The target was a helix-turn-helix domain-containing protein from Bacteroidota.

Target sequence: MNVELITRDDLEKFKKELFEEIRKHHPHPRRQEHEPRAWLKSFEVRKLLGISAGTLQNLRVNGTLPFKKIGGLMYYKYEDIQKLMEGGDDGE

Starting nanobody, numbered sequentially along the chain: QVQLQESGGGLVQPGGSLRLSCAASGLTSDHYVWSWYRQAPGKERELVATTFTARPIIQYADSVKGRFTISRDNAKNTVSLQMNSLKPEDTAVYYCNLKFFENGRLYDYWGQGTQVTVSS

Predicted starting complex, target first:
Amino acid sequence: MNVELITRDDLEKFKKELFEEIRKHHPHPRRQEHEPRAWLKSFEVRKLLGISAGTLQNLRVNGTLPFKKIGGLMYYKYEDIQKLMEGGDDGE
Amino acid sequence: QVQLQESGGGLVQPGGSLRLSCAASGLTSDHYVWSWYRQAPGKERELVATTFTARPIIQYADSVKGRFTISRDNAKNTVSLQMNSLKPEDTAVYYCNLKFFENGRLYDYWGQGTQVTVSS
């Protein structure tokens, strides 16, 4: 059994990190610009990238897309989504 | 400024074929995620197909697997959707979608849409 627990402090830290990421990225207005999010849930990543749950699982398992597991849920950094799309250091 | 130009829609009989194309201009990067979406009247917009430029990832909606083929020409910044064995259920406005990062920000561009009608 995984004994990791989500505390109130973990949630507050996560919220602060999210707000800081939003403040760091000034929008460059184009047709449909989205404000950056620090962390995305699996369903958000699948929707953003247009991929299946199985494909997302493969990306996790093969190490192409880093993730953080909190309370049995998978979270993904916005920056890592960018690296995935651009073919950065981990998959060119 | 990025612009998307869709073409190839039209009226076709059931069982017929159409090829949609979408050309992008104004791109400053080679790394994109191309998608086709469609929206029928009274329904939510749904994903049809996706292809990445930087990864060997291609995804289809279950409803179109085996009938539709997404392809891209990176030199021309073009994505295409070959639609075979068309059914009345495929009737929708089809939208080209392009996603990419520039200066650390995600941009999400949509074409104006092209109508596909499958009817006898």
């Amino acid at each position: 059994m995984n004994v990791e627990l989500i505390t109130r402090d973990d949630l507050e830290k996560f919220k602060k990190e999210l707000f800081e990421e939003i403040r760091k990225h000034h929008p460059h207005p184009r047709r449909q610009e989205h404000e950056p999010r620090a962390w995305l849930k699996s369903f958000e990543v699948r929707k953003l990238l247009g991929i299946s749950a199985g494909t997302l699982q493969n990306l996790r398992v093969n190490g192409t897309l880093p993730f953080k597991k909190i309370g049995g849920l998978m979270y993904y950094k916005y920056e890592d989504i960018q690296k995935l799309m651009e073919g950065g250091d981990d998959g060119e | 400024q990025v612009q998307l130009q869709e073409s190839g829609g039209g009226l076709v009989q059931p069982g017929g074929s159409l090829r949609l194309s979408c050309a992008a201009s104004g791109l400053t990067s080679d790394h994109y995620v191309w998608s086709w979406y469609r929206q029928a009247p009274g329904k939510e917009r749904e994903l049809v197909a996706t292809t990445f430029t930087a990864r060997p990832i291609i995804q289809y909606a279950d409803s179109v697997k085996g009938r539709f083929t997404i392809s891209r020409d990176n030199a021309k910044n073009t994505v295409s959707l070959q639609m075979n064995s068309l059914k009345p259920e495929d009737t929708a406005v089809y939208y080209c979608n392009l996603k990419f990062f520039e200066n650390g920000r995600l941009y999400d561009y949509w074409g104006q849409g092209t109508q596909v009608t499958v009817s006898s």

All structures and binding effects described here were predicted by computation, and none was measured.

The first step was Asp108Glu in the nanobody's CDR3. Asp108 paired its backbone with target Gln32 and hydrogen-bonded to target His34. The mutation was predicted to be helpful, and the variant became the reference, the best design so far. Glu108 kept those bonds, while binder Phe101 gained contact with target Ile81, and binder Arg105 with target Glu33 and Pro36. The longer acid may have let the loop settle more closely.

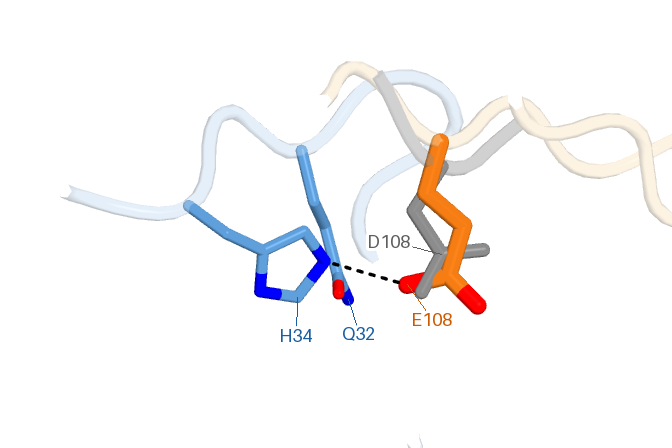
Asp108Glu beside target Gln32 and His34, with the old side chain in gray, the new one in orange and target residues in blue. These views use one predicted model apiece and draw its polar contacts as dashes; the description keeps to bonds found in a majority of the models.

Arg105Ile removed a CDR3 arginine that lay against target Pro36 and formed salt bridges with Glu33 and Glu35. It was predicted to be harmless but brought no gain, so the reference stood. Ile105 only grazed target Glu33 and His34, and binder Leu106 lost a backbone hydrogen bond to target Tyr78. The salt bridges evidently contributed little, as is common near solvent.

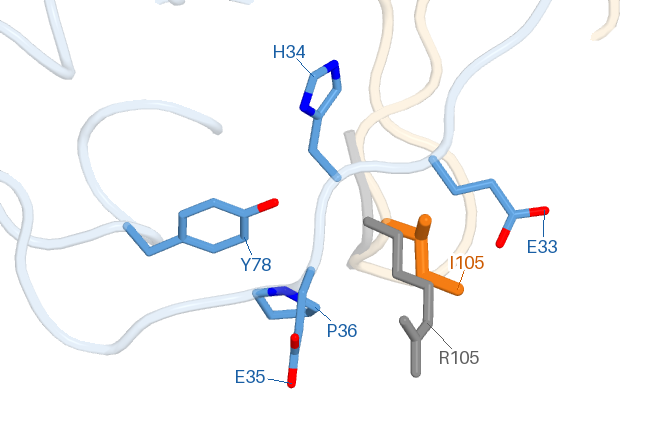
Arg105Ile with target Glu33, His34, Glu35, Pro36 and Tyr78.

Arg55Phe moved to CDR2. There the arginine touched target Thr64, Leu84 and Gly87, hydrogen-bonded to the backbone of Lys83 and Leu84, and formed a salt bridge with Asp90. The prediction was that the change was harmful. Phe55 retained only the Leu84 contact, and binder Phe52 and Ala54 lost contact with target Leu84 and Glu86, respectively. Carbonyls exposed at the end of a helix welcome hydrogen-bond donors, which a phenyl ring lacks.

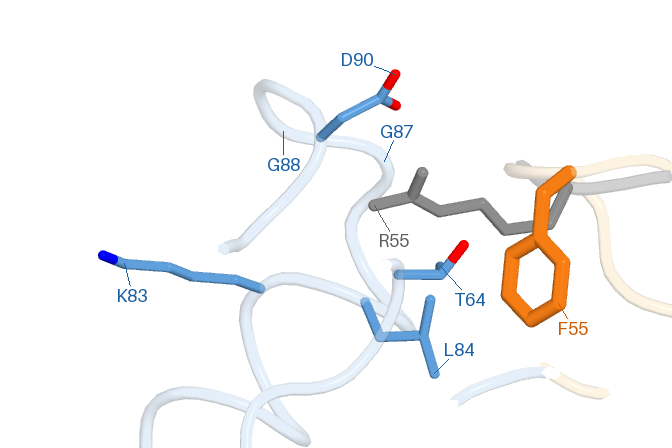
Arg55Phe with target Thr64, Lys83, Leu84, Gly87, Gly88 and Asp90.

Arg55Leu replaced the same helix-capping arginine with an aliphatic residue. This too was predicted to be harmful, and Arg55 stayed. Leu55 touched only target Leu84, from which binder Phe52 again withdrew. The similar results for two hydrophobic shapes suggested that the arginine's polar end was what mattered.

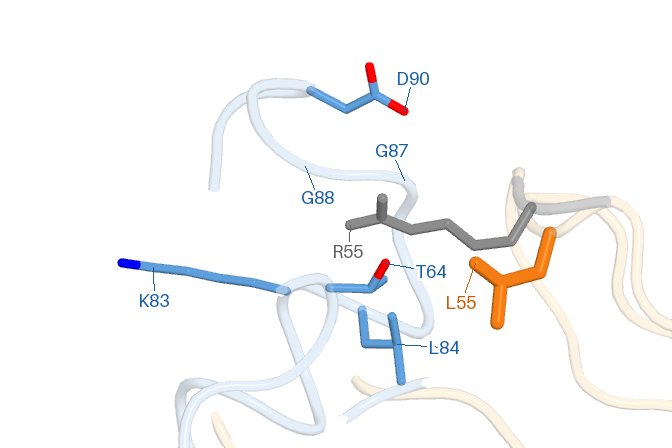
Arg55Leu with target Thr64, Lys83, Leu84, Gly87, Gly88 and Asp90.

Arg105Ile + Tyr107Ile combined removal of the salt bridges to target Glu33 and Glu35 with replacement of a CDR3 tyrosine resting on target Arg31 and Glu33. Predicted to be helpful, the pair became the new reference. Ile105 lay against Glu33, and Ile107 kept the tyrosine's partners. Because Arg105Ile alone had changed little, the gain probably required Tyr107Ile, by itself or in combination. Beta-branched residues favor an extended backbone, which may have suited pairing with the target's strand.

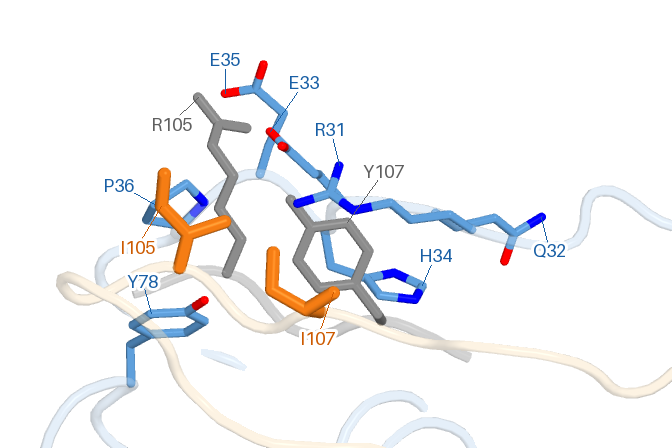
Arg105Ile + Tyr107Ile with the target stretch from Arg31 to Pro36, and Tyr78.

Phe52Ile shrank a CDR2 side chain that spanned a hydrophobic patch of target Leu49, Ile51, Leu84 and Met85. The swap was predicted to be harmless, though no better, and was not kept. Ile52 reached only Leu49, which binder Val33 now also touched, and binder Arg55 lost its bond to target Lys83. The contacts did not readily explain why these losses cost so little.

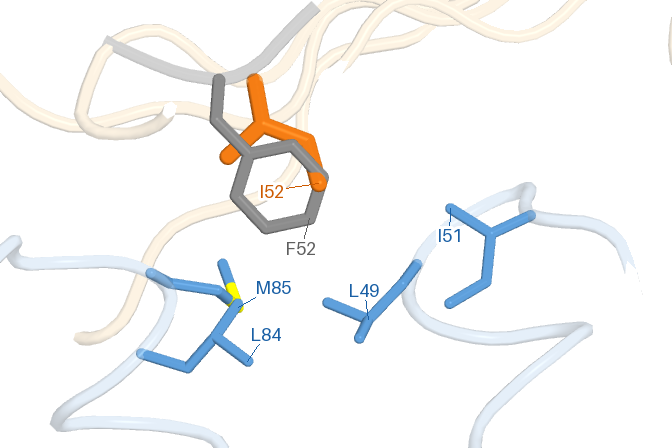
Phe52Ile with target Leu49, Ile51, Leu84 and Met85.

Lys99Tyr altered a residue near the base of CDR3 that leaned on target Leu48. The predicted effect was severely harmful. Tyr99 still touched Leu48 and added target His34, so lost contacts were not the explanation. A rigid ring may have fitted poorly where a flexible chain had served, or the positive charge may have mattered.

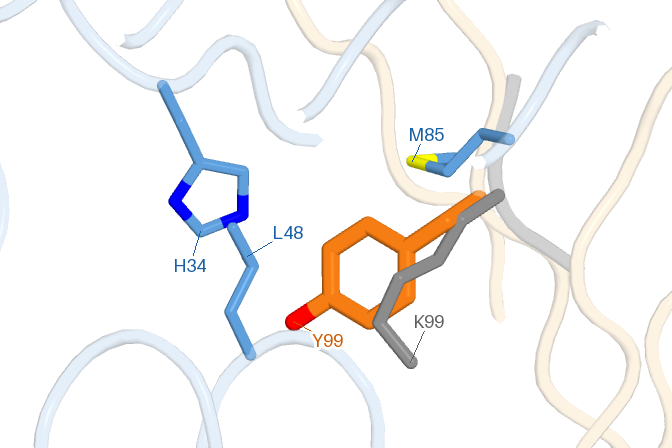
Lys99Tyr with target His34, Leu48 and Met85.

Glu108Asn + Tyr109Asn changed adjacent CDR3 residues. Glu108 bonded to target Gln32 and His34, while Tyr109 lay along target Arg31 and hydrogen-bonded to it. Together the mutations were predicted to be very harmful, and the variant could not be placed on the target with confidence. Losing both the acid and the ring may have undermined the strand pairing, but this step could not apportion the blame.

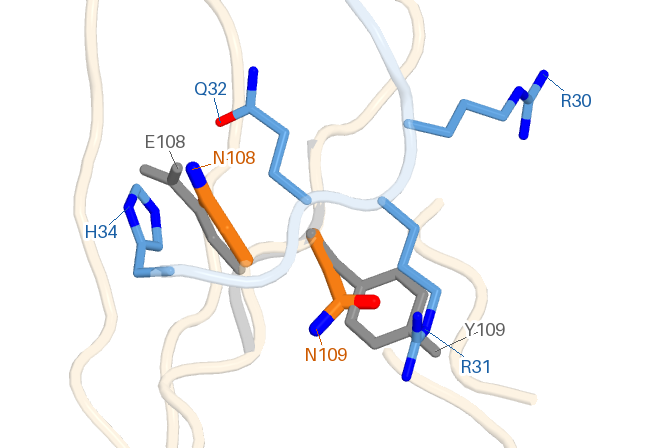
Glu108Asn + Tyr109Asn, laid onto the reference pose, with target Arg30, Arg31, Gln32 and His34.

Glu108Asn was then made alone, again replacing the partner of target Gln32 and His34. It was predicted to be harmful, though less so than the pair. The modelled pose shifted, with Asn108 bonding to the backbone of target Gly87 and Gly88 instead. Since both aspartate and glutamate had held the original site, negative charge seemed important beside this basic stretch of the target. The comparison also implied that Tyr109Asn had added to the earlier damage.

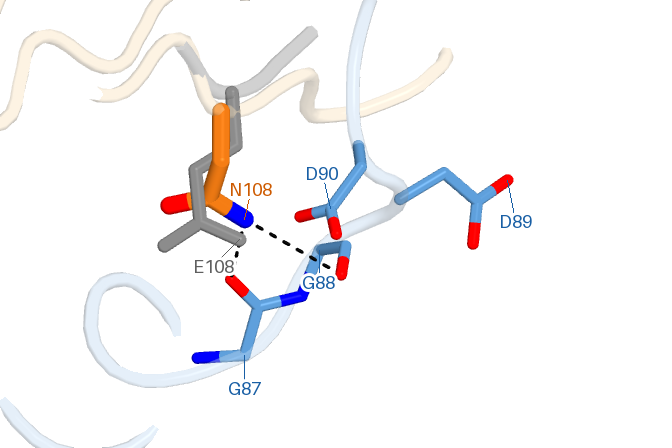
Glu108Asn, with the old binder laid onto the new pose, beside target Gly87, Gly88, Asp89 and Asp90.

Val33Gly + Leu106Val trimmed two hydrophobic side chains. Val33, in CDR1, touched target Met85. Leu106, in CDR3, touched target His34, Leu48 and Met85, and its backbone bonded to His34 and Tyr78. The combination was predicted to be harmful. Gly33 hardly reached Met85, and Val106 kept the backbone bonds but exchanged Met85 for contact with Tyr78. Binder Phe52 also lost target Leu84. Poorer cover of the methionine was a plausible cause, as was glycine's flexibility, but neither mutation was isolated.

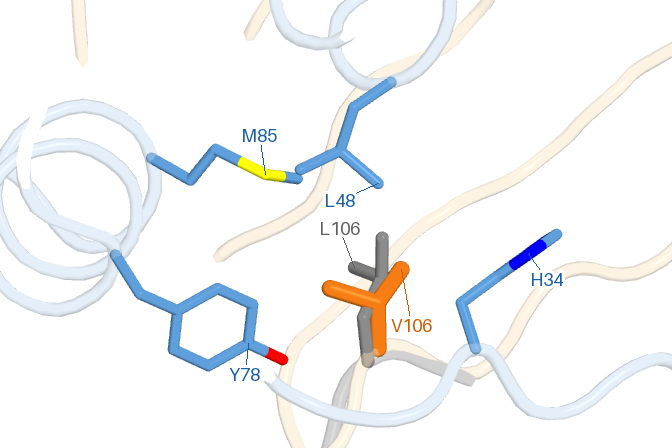
Leu106Val with target His34, Leu48, Tyr78 and Met85.

In Arg55Asn + Tyr109Pro, the residues replaced were the arginine bonded to the backbone of target Lys83 and Leu84 and the tyrosine bonded to target Arg31. This step was predicted to be strongly harmful. Asn55 bonded only to Leu84, Pro109 found no stable partner, and binder Leu106 lost its backbone pairing with target His34. Proline has no amide hydrogen and disrupts strands, while asparagine lacks arginine's reach, so either could have contributed.

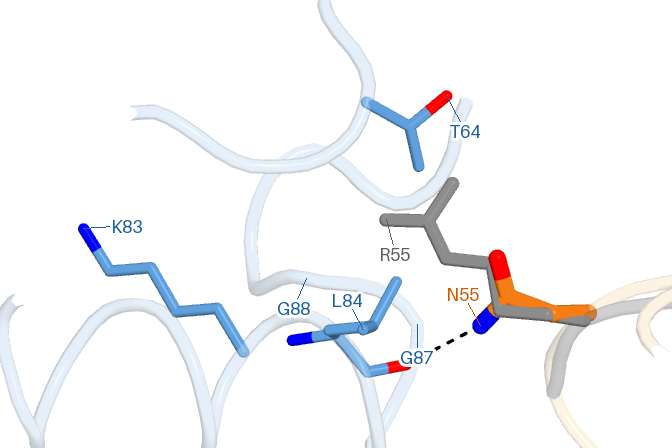
Arg55Asn with target Thr64, Lys83, Leu84, Gly87 and Gly88.

Ala54Phe enlarged a small CDR2 residue that sat against target Glu86. The larger side chain was predicted to be harmful. Phe54 reached target Leu84, Met85 and Gly87, but binder Phe52 lost Leu49, Leu84 and Met85. The new ring appeared to displace a neighbor that already covered the patch.

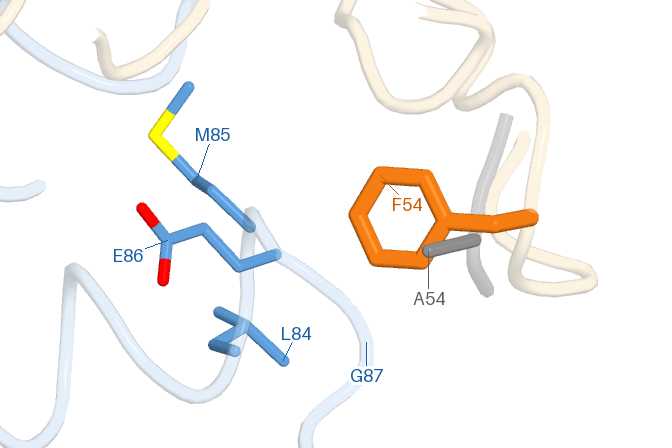
Ala54Phe with target Leu84, Met85, Glu86 and Gly87.

Gln59Ser shortened a CDR2 residue that touched target Ile51 and Ser52 and hydrogen-bonded to Ser52 and Thr55. The mutation was predicted to be helpful and was carried into a new reference. Ser59 preserved the hydrogen bonds and fitted against Ile51 and Thr55, while binder Ile57 gained target Leu84. A short hydroxyl side chain probably supplied the same bonding with less flexibility to lose, and may have allowed a closer approach.

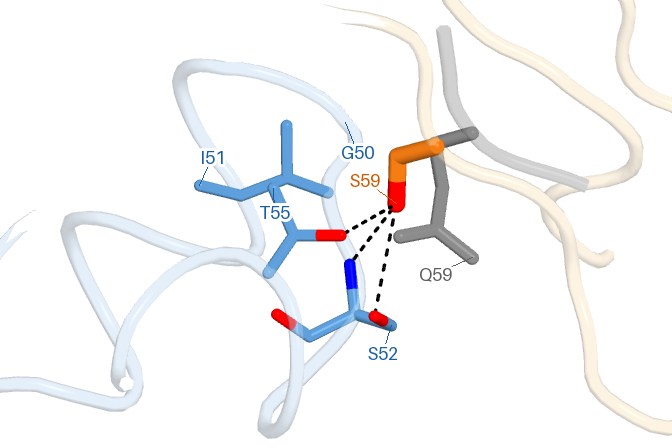
Gln59Ser with target Gly50, Ile51, Ser52 and Thr55.

Lys99Phe + Phe100Ile replaced the CDR3 lysine against target Leu48 and its neighbor, which only brushed target Met85. The prediction was a severely harmful effect, with no dependable model of the complex. The result echoed Lys99Tyr and was consistent with an aromatic ring being unsuitable at 99, although Phe100Ile could have shared responsibility.

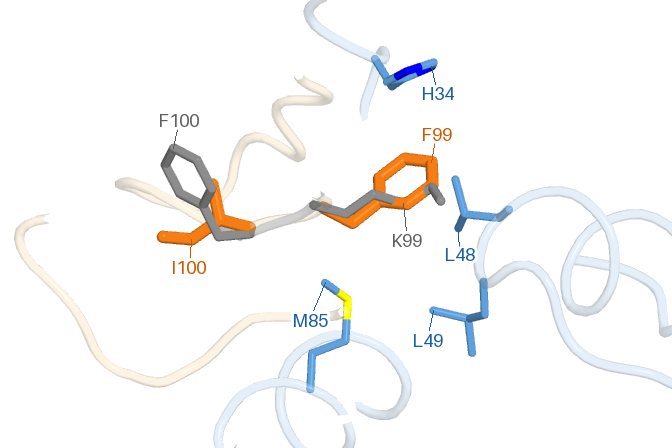
Lys99Phe + Phe100Ile with target His34, Leu48, Leu49 and Met85.

Leu106Asn put a polar group in place of the leucine that touched target His34, Leu48 and Met85. It was predicted to be harmless, without improving on the reference. Asn106 gave up Met85 but kept the other partners and the backbone pairing with His34. The main chain therefore seemed more important here than hydrophobicity, which hinted, without proof, that Val33Gly had been the costlier part of its pair.

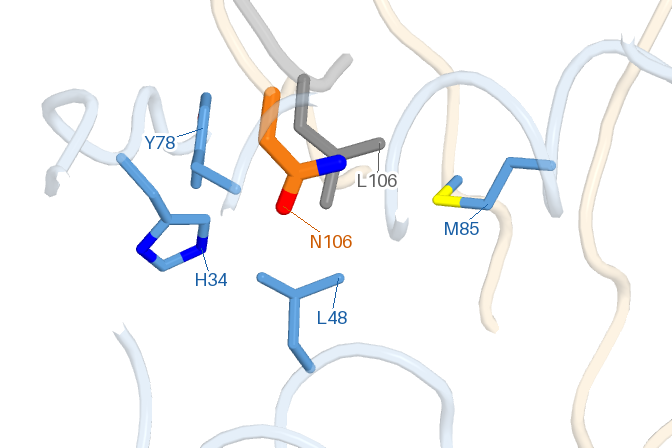
Leu106Asn with target His34, Leu48, Tyr78 and Met85.

Phe101Leu removed a CDR3 ring lying on the target helix at Tyr78, Gln82 and Met85. The change was predicted to be neutral and was not adopted. Leu101 kept Gln82 and Met85 and traded Tyr78 for Glu86. Binder Glu102 gained a salt bridge with target Arg31, while binder Phe52 lost target Met85. Gains and losses apparently balanced, suggesting that an aliphatic side chain could serve here too.

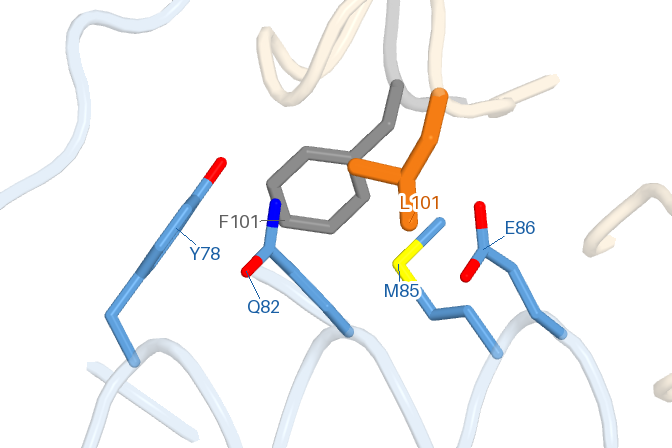
Phe101Leu with target Tyr78, Gln82, Met85 and Glu86.

Asp30Ser changed a CDR1 residue that had no lasting contact with the target. It was predicted to be harmless and left the reference unchanged. Ser30 was equally uninvolved, as expected for a position outside the interface.

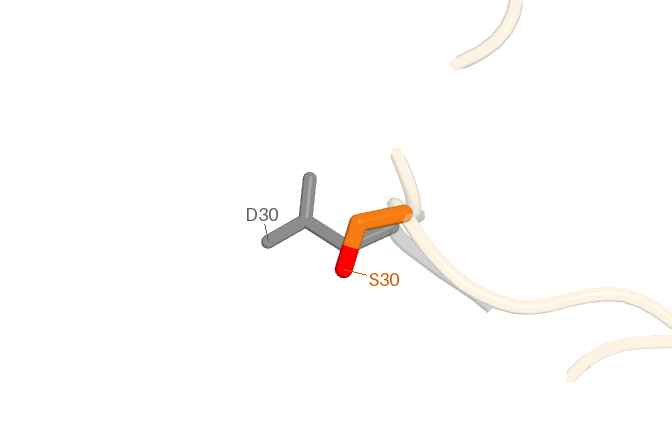
Asp30Ser, with no target residue near enough to be drawn.

The best design overall carried Gln59Ser, Arg105Ile, Tyr107Ile and Asp108Glu. It was predicted to bind far better than the starting nanobody, with a confidently modelled interface.

Final sequence: QVQLQESGGGLVQPGGSLRLSCAASGLTSDHYVWSWYRQAPGKERELVATTFTARPIISYADSVKGRFTISRDNAKNTVSLQMNSLKPEDTAVYYCNLKFFENGILIEYWGQGTQVTVSS

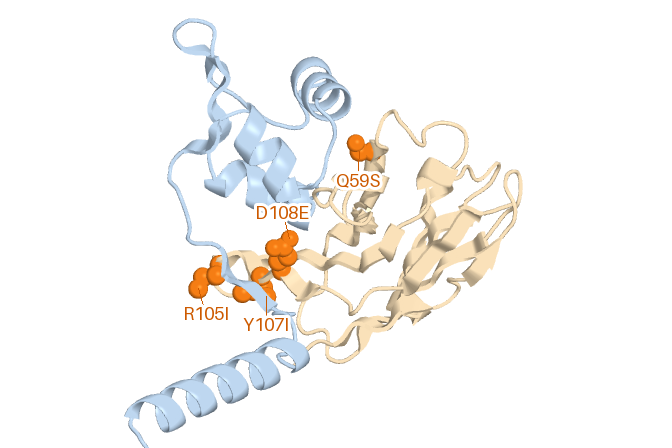
The final complex, with the target in pale blue, the binder in pale orange and side chains that differ from the start as orange spheres.

The predictions favored a binder that paired an extended CDR3 with the target segment from Arg30 to His34, through the backbones of binder residues 106, 108 and 110. Along it they favored an acid at 108, preferably glutamate, tyrosine at 109, and isoleucines at 105 and 107 taken together. Against the target's helices, the preferred binder residues were lysine at 99 beside Leu48, arginine at 55 capping Lys83 and Leu84, and serine at 59 bonding to Ser52 and Thr55. Binder Val33, Phe52 and Phe101 covered the hydrophobic surface around target Met85, with some latitude at 52, 101 and nearby 106.

The predictions argued against an aromatic ring at binder position 99, a hydrophobic replacement at 55, bulk at 54 and loss of the charge at 108. Glycine at 33 and asparagine or proline at 109 were also suspect, although they appeared only alongside other mutations.